# Refining a nanobody against an archaeal GYD family protein

The target is a GYD family protein from Archaea: MPVYVILGRYTQEGVAKIKTSPEKREAAQKVFESIGGALKDFYHTLGQHDFVAVCEAPDEEAMMKALLIIARKGEVRTETLTAIPADKGAEILKDLP

The starting nanobody, numbered sequentially along its chain, is: QVQLQESGGGLVQAGDSLRLSCAASGRTSSTLSMGWFRQAPGKEREFVAGIYVANGKTHYADFVKGRFTISRDNVKNTVYLQMNSLKPEDTAVYYCAAFLLYFYDDDTDLDSYWGQGTQVTVSS

Predicted complex (target, then binder):
Amino acid sequence: MPVYVILGRYTQEGVAKIKTSPEKREAAQKVFESIGGALKDFYHTLGQHDFVAVCEAPDEEAMMKALLIIARKGEVRTETLTAIPADKGAEILKDLP
Amino acid sequence: QVQLQESGGGLVQAGDSLRLSCAASGRTSSTLSMGWFRQAPGKEREFVAGIYVANGKTHYADFVKGRFTISRDNVKNTVYLQMNSLKPEDTAVYYCAAFLLYFYDDDTDLDSYWGQGTQVTVSS
Repeated sequence: MPVYVILGRYTQEGVAKIKTSPEKREAAQKVFESIGGALKDFYHTLGQHDFVAVCEAPDEEAMMKALLIIARKGEVRTETLTAIPADKGAEILKDLP
Repeated sequence: QVQLQESGGGLVQAGDSLRLSCAASGRTSSTLSMGWFRQAPGKEREFVAGIYVANGKTHYADFVKGRFTISRDNVKNTVYLQMNSLKPEDTAVYYCAAFLLYFYDDDTDLDSYWGQGTQVTVSS
């Protein structure tokens, strides 16, 4: 299943509600399940981004639905990377000279 | 507020087919999607197949590889999982799930509802 990495920042509204973050992760897992995906990992981060999440979704349309359901709350701004797991990347590299 | 009743599980041999059914009742008008998940002993619950209510679009886990087909009867509000070419590794409790999406002016809420599960056992 395709893997995505989400780089997130809290909006002012998100910071004001930061104590609900554990409940928000559980809610996000339900959103990913509803589109046939999963929330695999979540990390609070230091620096430019406030969190990083690793998730799976069946395709880009499903991923867009999940992101929009979450984003409608106005609590986060995200950037999403398409990701290839290291083991799969190693298989792809075998075809290079 | 949604109740899900699975049926159709059982013991079968490798290569056999089985059809699971999931009847939904209660307040289903806000249903975004329905799907099947499975959990084998000692493993985490994993997605099998899902269907969007509005347009009937389907999604499958990679391990399905065309062996399973999800469908929905809109009149009966029932979701089916046709499982063909069953393997011993498909042995698990299969759970039906419904995901209801609510929109408010300033918020969005998504709830999940789950059935009790039906056992599928595939012997070699």

All structures and effects on binding described here are computational predictions, not experimental measurements.

## Side chains facing the target helices

The first variant carries Phe99Thr in the nanobody's CDR3 loop, and its predicted binding is greatly reduced. Phe99 rests against target Glu33 and Ser34, whereas with threonine no reliable bound arrangement emerges. A short, polar side chain probably cannot cover the helix surface as the ring does. The starting design remains the incumbent, the best design so far.

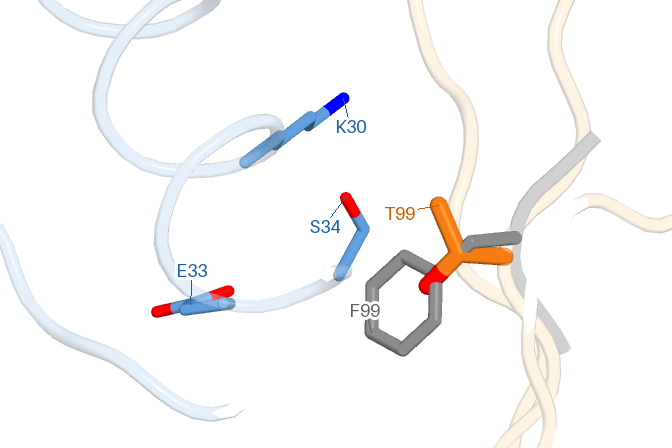
Phe99Thr is shown with the old side chain in gray, the new one in orange, and target Lys30, Glu33 and Ser34 in blue. The close-ups each come from a single predicted structure, whose polar contacts are dashed; the text counts only contacts that most of the models share.

Combining Tyr52Gly in CDR2 with Leu110Ala in CDR3 gives a variant that ranks far lower. In the incumbent, Tyr52 meets target Ile35 and Lys65, while Leu110 lies against target Lys30, Val31 and Ser34. The variant cannot be placed with confidence. Both mutations remove packing surface, and either or both could be responsible.

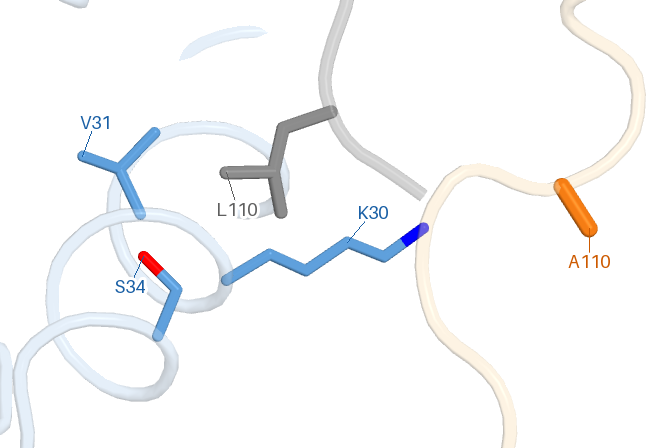
Leu110Ala is overlaid on the incumbent's pose beside target Lys30, Val31 and Ser34.

With Phe99Leu and Phe103His, predicted binding is sharply reduced. The original rings contact target Glu33 and Ser34 from position 99 and target Arg72 from position 103; the contacts of their replacements are uncertain. Leucine is hydrophobic but lacks a flat face, and histidine is smaller and more polar than phenylalanine, so each may cover its site less well.

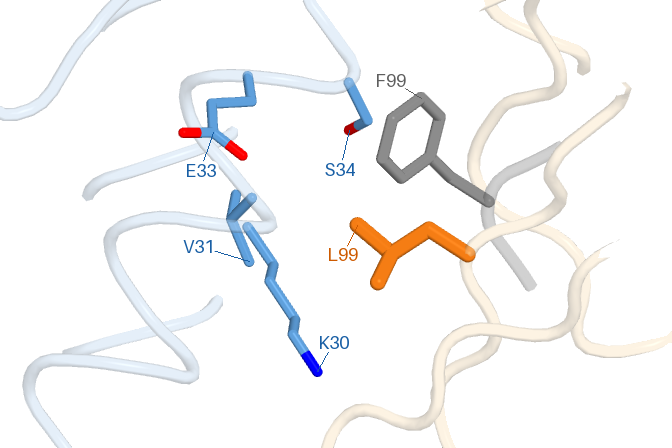
Phe99Leu appears with target Lys30, Val31, Glu33 and Ser34.

The pair Tyr52Pro and Tyr104Trp ranks far below the incumbent. Tyr104 has no consistent partner on the target, but Tyr52 leans on target Ile35 and Lys65, and the variant has no dependable pose. Proline removes that ring and may distort the CDR2 backbone, although harm from the larger residue at 104 cannot be excluded.

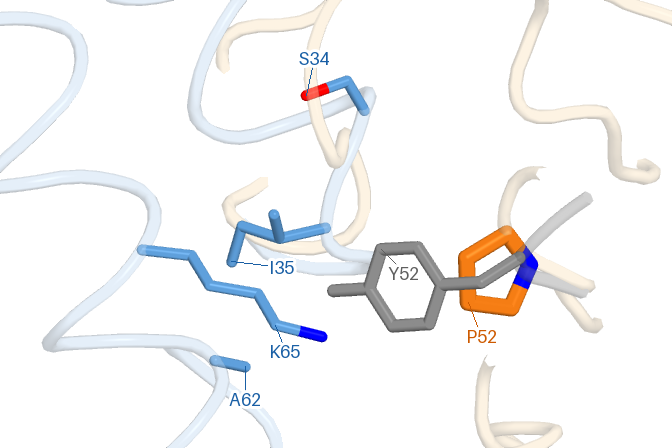
Tyr52Pro is superimposed on the incumbent's pose near target Ser34, Ile35, Ala62 and Lys65.

## CDR1 and CDR2 beside target Ser34 and Pro58

Ser33Thr in CDR1 and His59Val in CDR2 together improve predicted binding. Threonine keeps serine's hydrogen bond to the backbone of target Ser34, and valine sits against target Pro58 as histidine did. Both new residues are beta-branched and may steady the nanobody's strands, but the contacts do not explain the gain. Indeed, binder Lys57 now approaches the like charge of target Lys65. This variant becomes the incumbent, and both mutations carry forward.

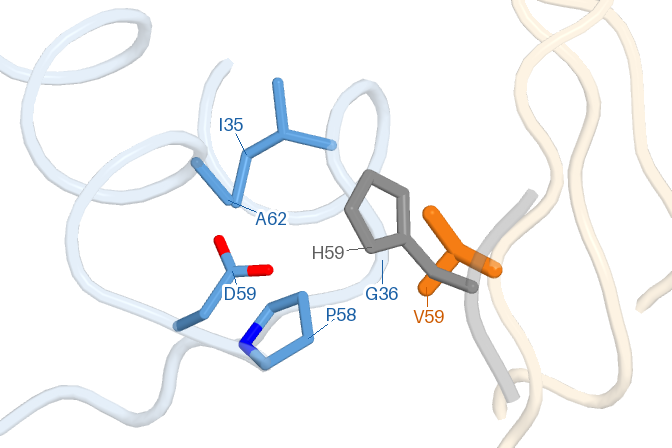
His59Val is drawn among target Ile35, Gly36, Pro58, Asp59 and Ala62.

## CDR3 along the helical face

Leu110Gly, made alone, greatly reduces predicted binding. Glycine has no side chain to replace leucine's packing against target Lys30, Val31 and Ser34, and the complex is no longer modelled with confidence. Position 110 thus matters in its own right, probably through hydrophobic contact, though added loop flexibility may also contribute.

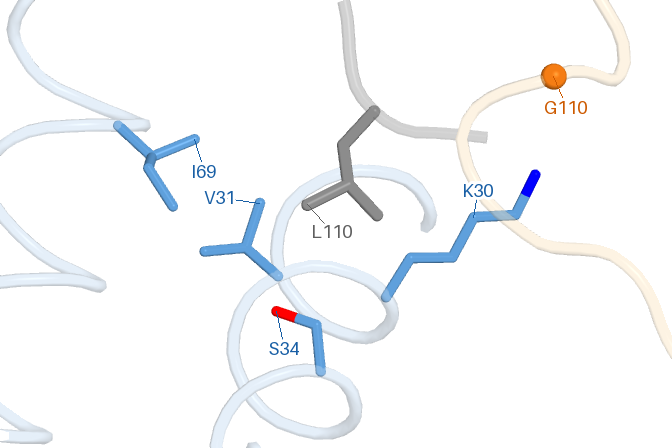
Leu110Gly is laid onto the incumbent's pose with target Lys30, Val31, Ser34 and Ile69.

At the same position, Leu110Phe ranks far lower than the incumbent. The ring still reaches target Lys30, Val31 and Ser34, while binder Lys57 exchanges its proximity to target Lys65 for a salt bridge with target Asp59. These contacts do not account for the loss. Taken with the glycine result, it suggests a site that needs leucine's particular size and shape.

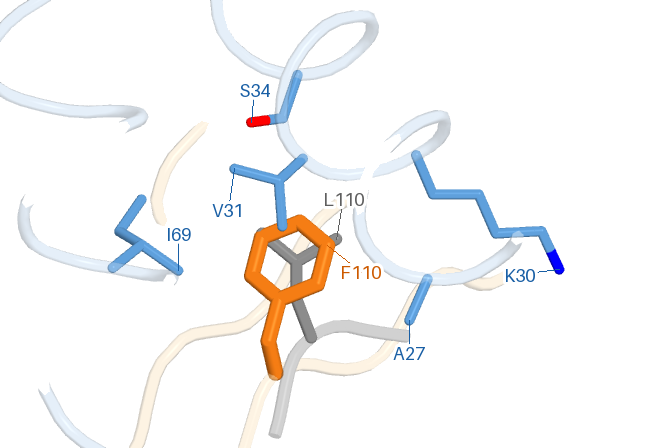
Leu110Phe faces target Ala27, Lys30, Val31, Ser34 and Ile69.

When Phe103Trp is introduced, predicted binding is improved. Phenylalanine contacts target Arg72, whereas the broader indole spans both Arg72 and Ile69. The backbones of binder Tyr104 and Asp105 also gain hydrogen bonds to target Arg72. The improvement belongs to this single mutation, which plausibly adds hydrophobic contact while settling the loop around the arginine. Trp103 joins the incumbent.

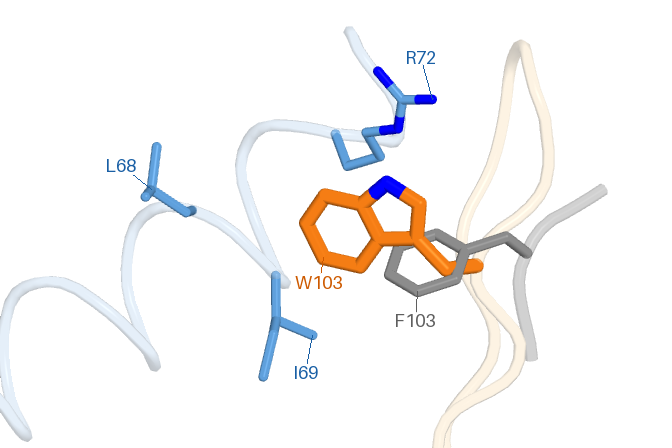
Phe103Trp is shown next to target Leu68, Ile69 and Arg72.

A variant bearing Trp103Gln and Leu110Asn ranks far lower. It yields no trustworthy pose, in contrast to the incumbent, where Trp103 covers target Ile69 and Arg72 and Leu110 covers target Lys30, Val31 and Ser34. Amides are costly to bury without hydrogen-bond partners, which may explain the result, but the two effects cannot be separated.

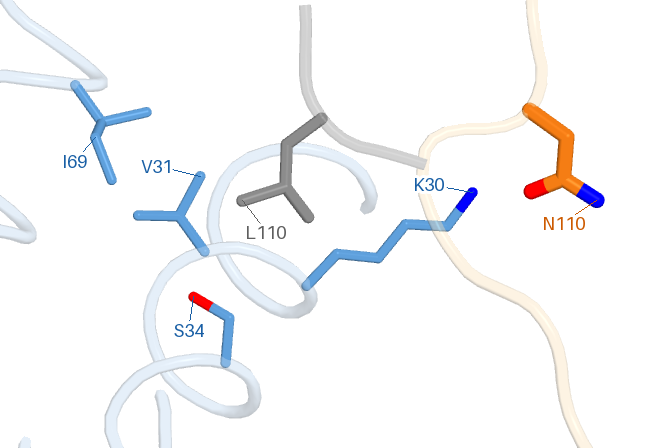
Leu110Asn is overlaid on the incumbent's pose near target Lys30, Val31, Ser34 and Ile69.

## CDR1 and CDR3 around target Ser34 and Ile69

Thr33Tyr with Thr108Val strongly reduces predicted binding. In the incumbent, Thr33 hydrogen-bonds to the backbone of target Ser34. Thr108 bonds to the backbone of target Ile69, touches target Arg72 and uses its own backbone to bond to target Lys73. The variant's placement is unresolved. Tyrosine may be too long for position 33, and valine lacks threonine's hydroxyl, so this comparison alone cannot identify the cause.

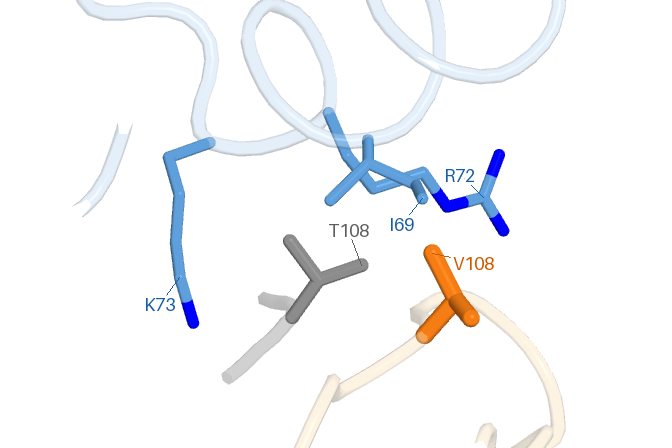
Thr108Val appears beside target Ile69, Arg72 and Lys73.

For Phe99Met plus Leu101Ala, the ranking is much lower. Phe99 ordinarily lies on target Glu33 and Ser34, and Leu101 on target Ile69, but no convincing complex is predicted after the change. Flexible methionine may substitute poorly for a rigid ring, and alanine is probably too short to reach the isoleucine.

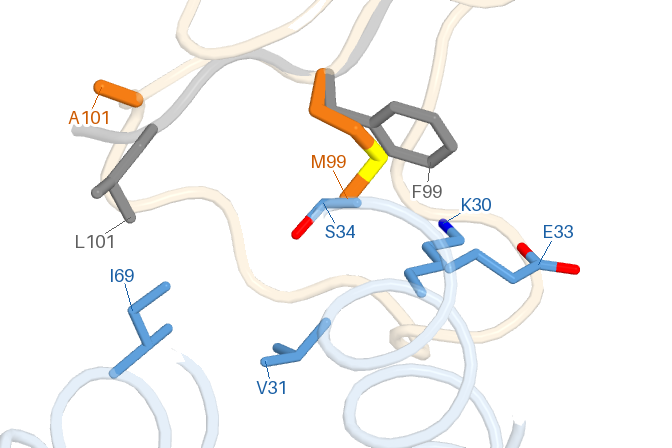
Phe99Met and Leu101Ala are superimposed on the incumbent's pose with target Lys30, Val31, Glu33, Ser34 and Ile69.

Pairing Leu32Phe with Thr108Val improves predicted binding. Leu32 only grazes target Ser34 and Ile69, whereas phenylalanine packs against both and against target Ile35. Val108 trades the hydrogen bond to target Ile69 for nonpolar contact with it, keeping the contact with target Arg72 and the backbone bond to target Lys73. Binder Tyr52 also regains contact with target Ile35.

Fuller coverage of the two target isoleucines is a reasonable explanation, although neither mutation can be credited alone. Valine is evidently acceptable at 108 here, which points to Thr33Tyr as the likelier problem in the earlier pairing. Phe32 and Val108 both enter the incumbent.

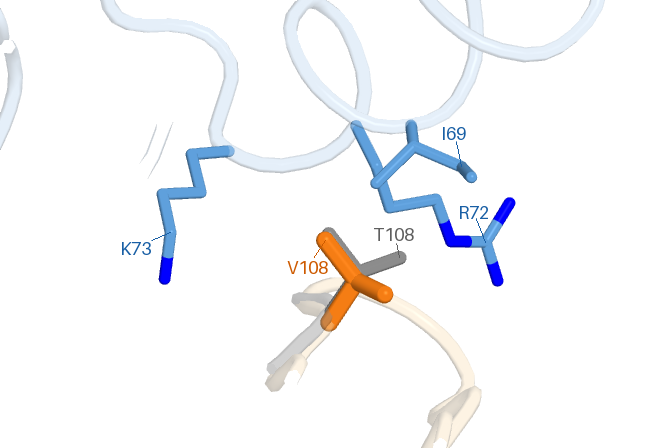
Thr108Val is drawn with target Ile69, Arg72 and Lys73.

## Acidic residues opposite target Arg72 and Lys73

With Asp106Glu and Asp107Gly, predicted binding is greatly reduced. Position 106 remains peripheral, brushing target Arg72 before and both Arg72 and Lys73 afterward. Asp107, however, forms a salt bridge with target Lys73, while glycine merely skims target Arg72. Binder Trp103 also loses target Ile69, and binder Tyr104 loses its backbone bond to target Arg72. Lost charge pairing and a loosened loop seem to outweigh the shift of binder Lys57 away from target Lys65 into a salt bridge with target Asp59.

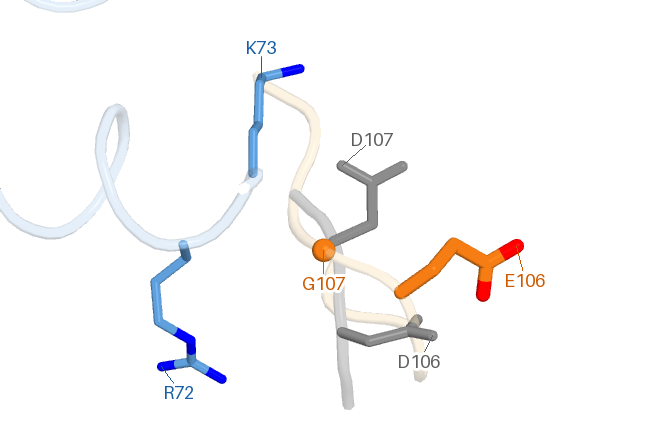
Asp106Glu and Asp107Gly are shown opposite target Arg72 and Lys73.

## The loops surrounding target Ile35 and Ile69

The combination of Thr33Ile and Tyr52Phe ranks far below the incumbent. Each mutation removes a hydroxyl, one from the residue bonded to the backbone of target Ser34 and the other from the ring against target Ile35 and Lys65. Loss of the hydrogen bond is a plausible cause, but the variant has no reliable pose and neither mutation is tested alone.

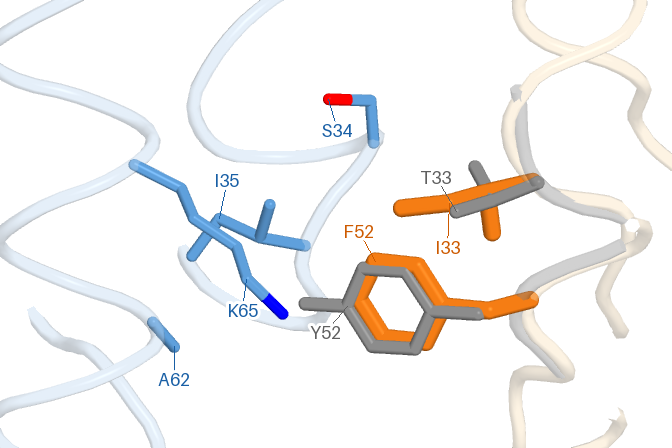
Thr33Ile and Tyr52Phe are laid onto the incumbent's pose beside target Ser34, Ile35, Ala62 and Lys65.

Phe32Leu and Trp103Phe, which restore two starting residues, sharply reduce predicted binding. Leucine gives up target Ile35 and scarcely reaches Ser34 and Ile69, while Phe103 retains only target Arg72. Also lost are the contact of binder Tyr52 with target Ile35 and the backbone bonds from binder Tyr104 and Asp105 to target Arg72. The larger side chains therefore appear to support their neighbors' contacts as well as their own.

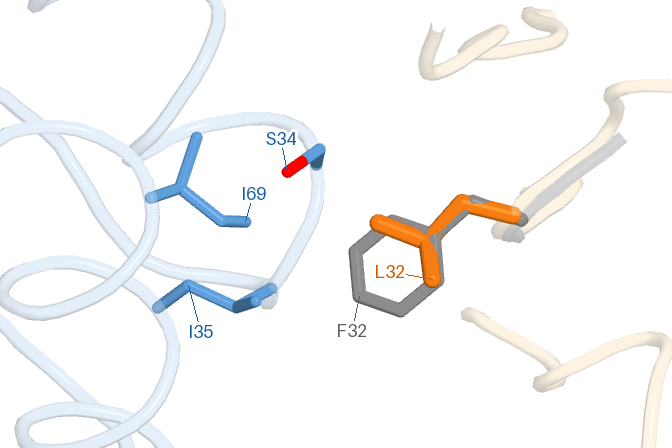
Phe32Leu appears with target Ser34, Ile35 and Ile69.

A variant with Thr33His and Val108Tyr ranks lower. Histidine preserves the bond to the backbone of target Ser34 and adds contact with target Ile35. Tyrosine reaches target Val31, Ile69, Arg72 and Lys73, but lacks valine's backbone bond to Lys73. Elsewhere, binder Glu44 gains a salt bridge with target Lys40, and binder Phe47 and Asp107 gain packing against target Met1 and Lys73, respectively. Yet binder Phe32 loses target Ile35 and Ile69, and binder Tyr52 loses target Ile35. The bulkier residues may displace packing worth more than the contacts they add.

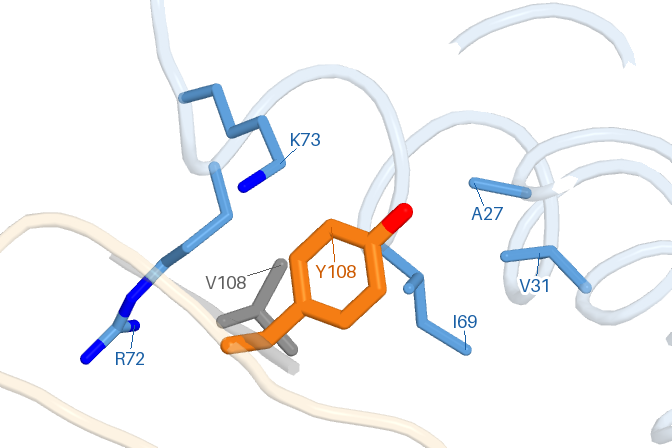
Val108Tyr is shown among target Ala27, Val31, Ile69, Arg72 and Lys73.

## The interface as a whole

The best design carries Leu32Phe, Ser33Thr, His59Val, Phe103Trp and Thr108Val, and its predicted binding is greatly improved over the start, with a confidently modelled interface.

Its sequence is: QVQLQESGGGLVQAGDSLRLSCAASGRTSSTFTMGWFRQAPGKEREFVAGIYVANGKTVYADFVKGRFTISRDNVKNTVYLQMNSLKPEDTAVYYCAAFLLYWYDDDVDLDSYWGQGTQVTVSS

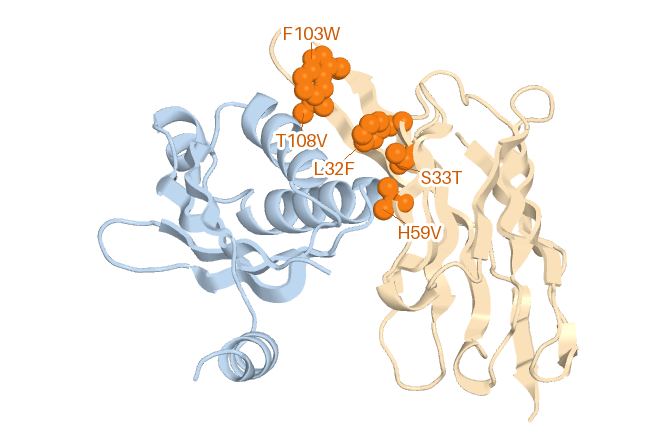
The final complex shows the target in pale blue and the nanobody in pale orange, with side chains that differ from the start as orange spheres.

The predictions favor a binder that covers the target's helices with closely fitted hydrophobic side chains. Binder Phe32 and Tyr52 cover target Ile35, while binder Phe32, Leu101, Trp103 and Val108 gather around target Ile69. Phenylalanine is favored at binder position 99, over target Glu33 and Ser34, and leucine at 110, beside target Val31. Single mutations give the clearest support for Phe99, Trp103 and Leu110; the other preferences rest on paired changes.

Around this packing, the predictions favor a small hydrogen-bonding residue such as threonine at binder position 33, an aspartate at 107 opposite target Lys73, and a CDR3 backbone able to bond to target Arg72 and Lys73. Binder Val59 rests on target Pro58, and binder Lys57 pairs with target Glu61. Framework residues Phe37, Arg45, Phe47 and Asp62 also touch the target, although, like Lys57, they are never varied.

The changes to avoid, on these predictions, are shrinking the main packing residues or making them polar, putting phenylalanine at 110, and probably crowding position 33 or removing the charge at 107. Added bulk appears useful where it reaches uncovered hydrophobic surface and leaves the neighboring contacts in place.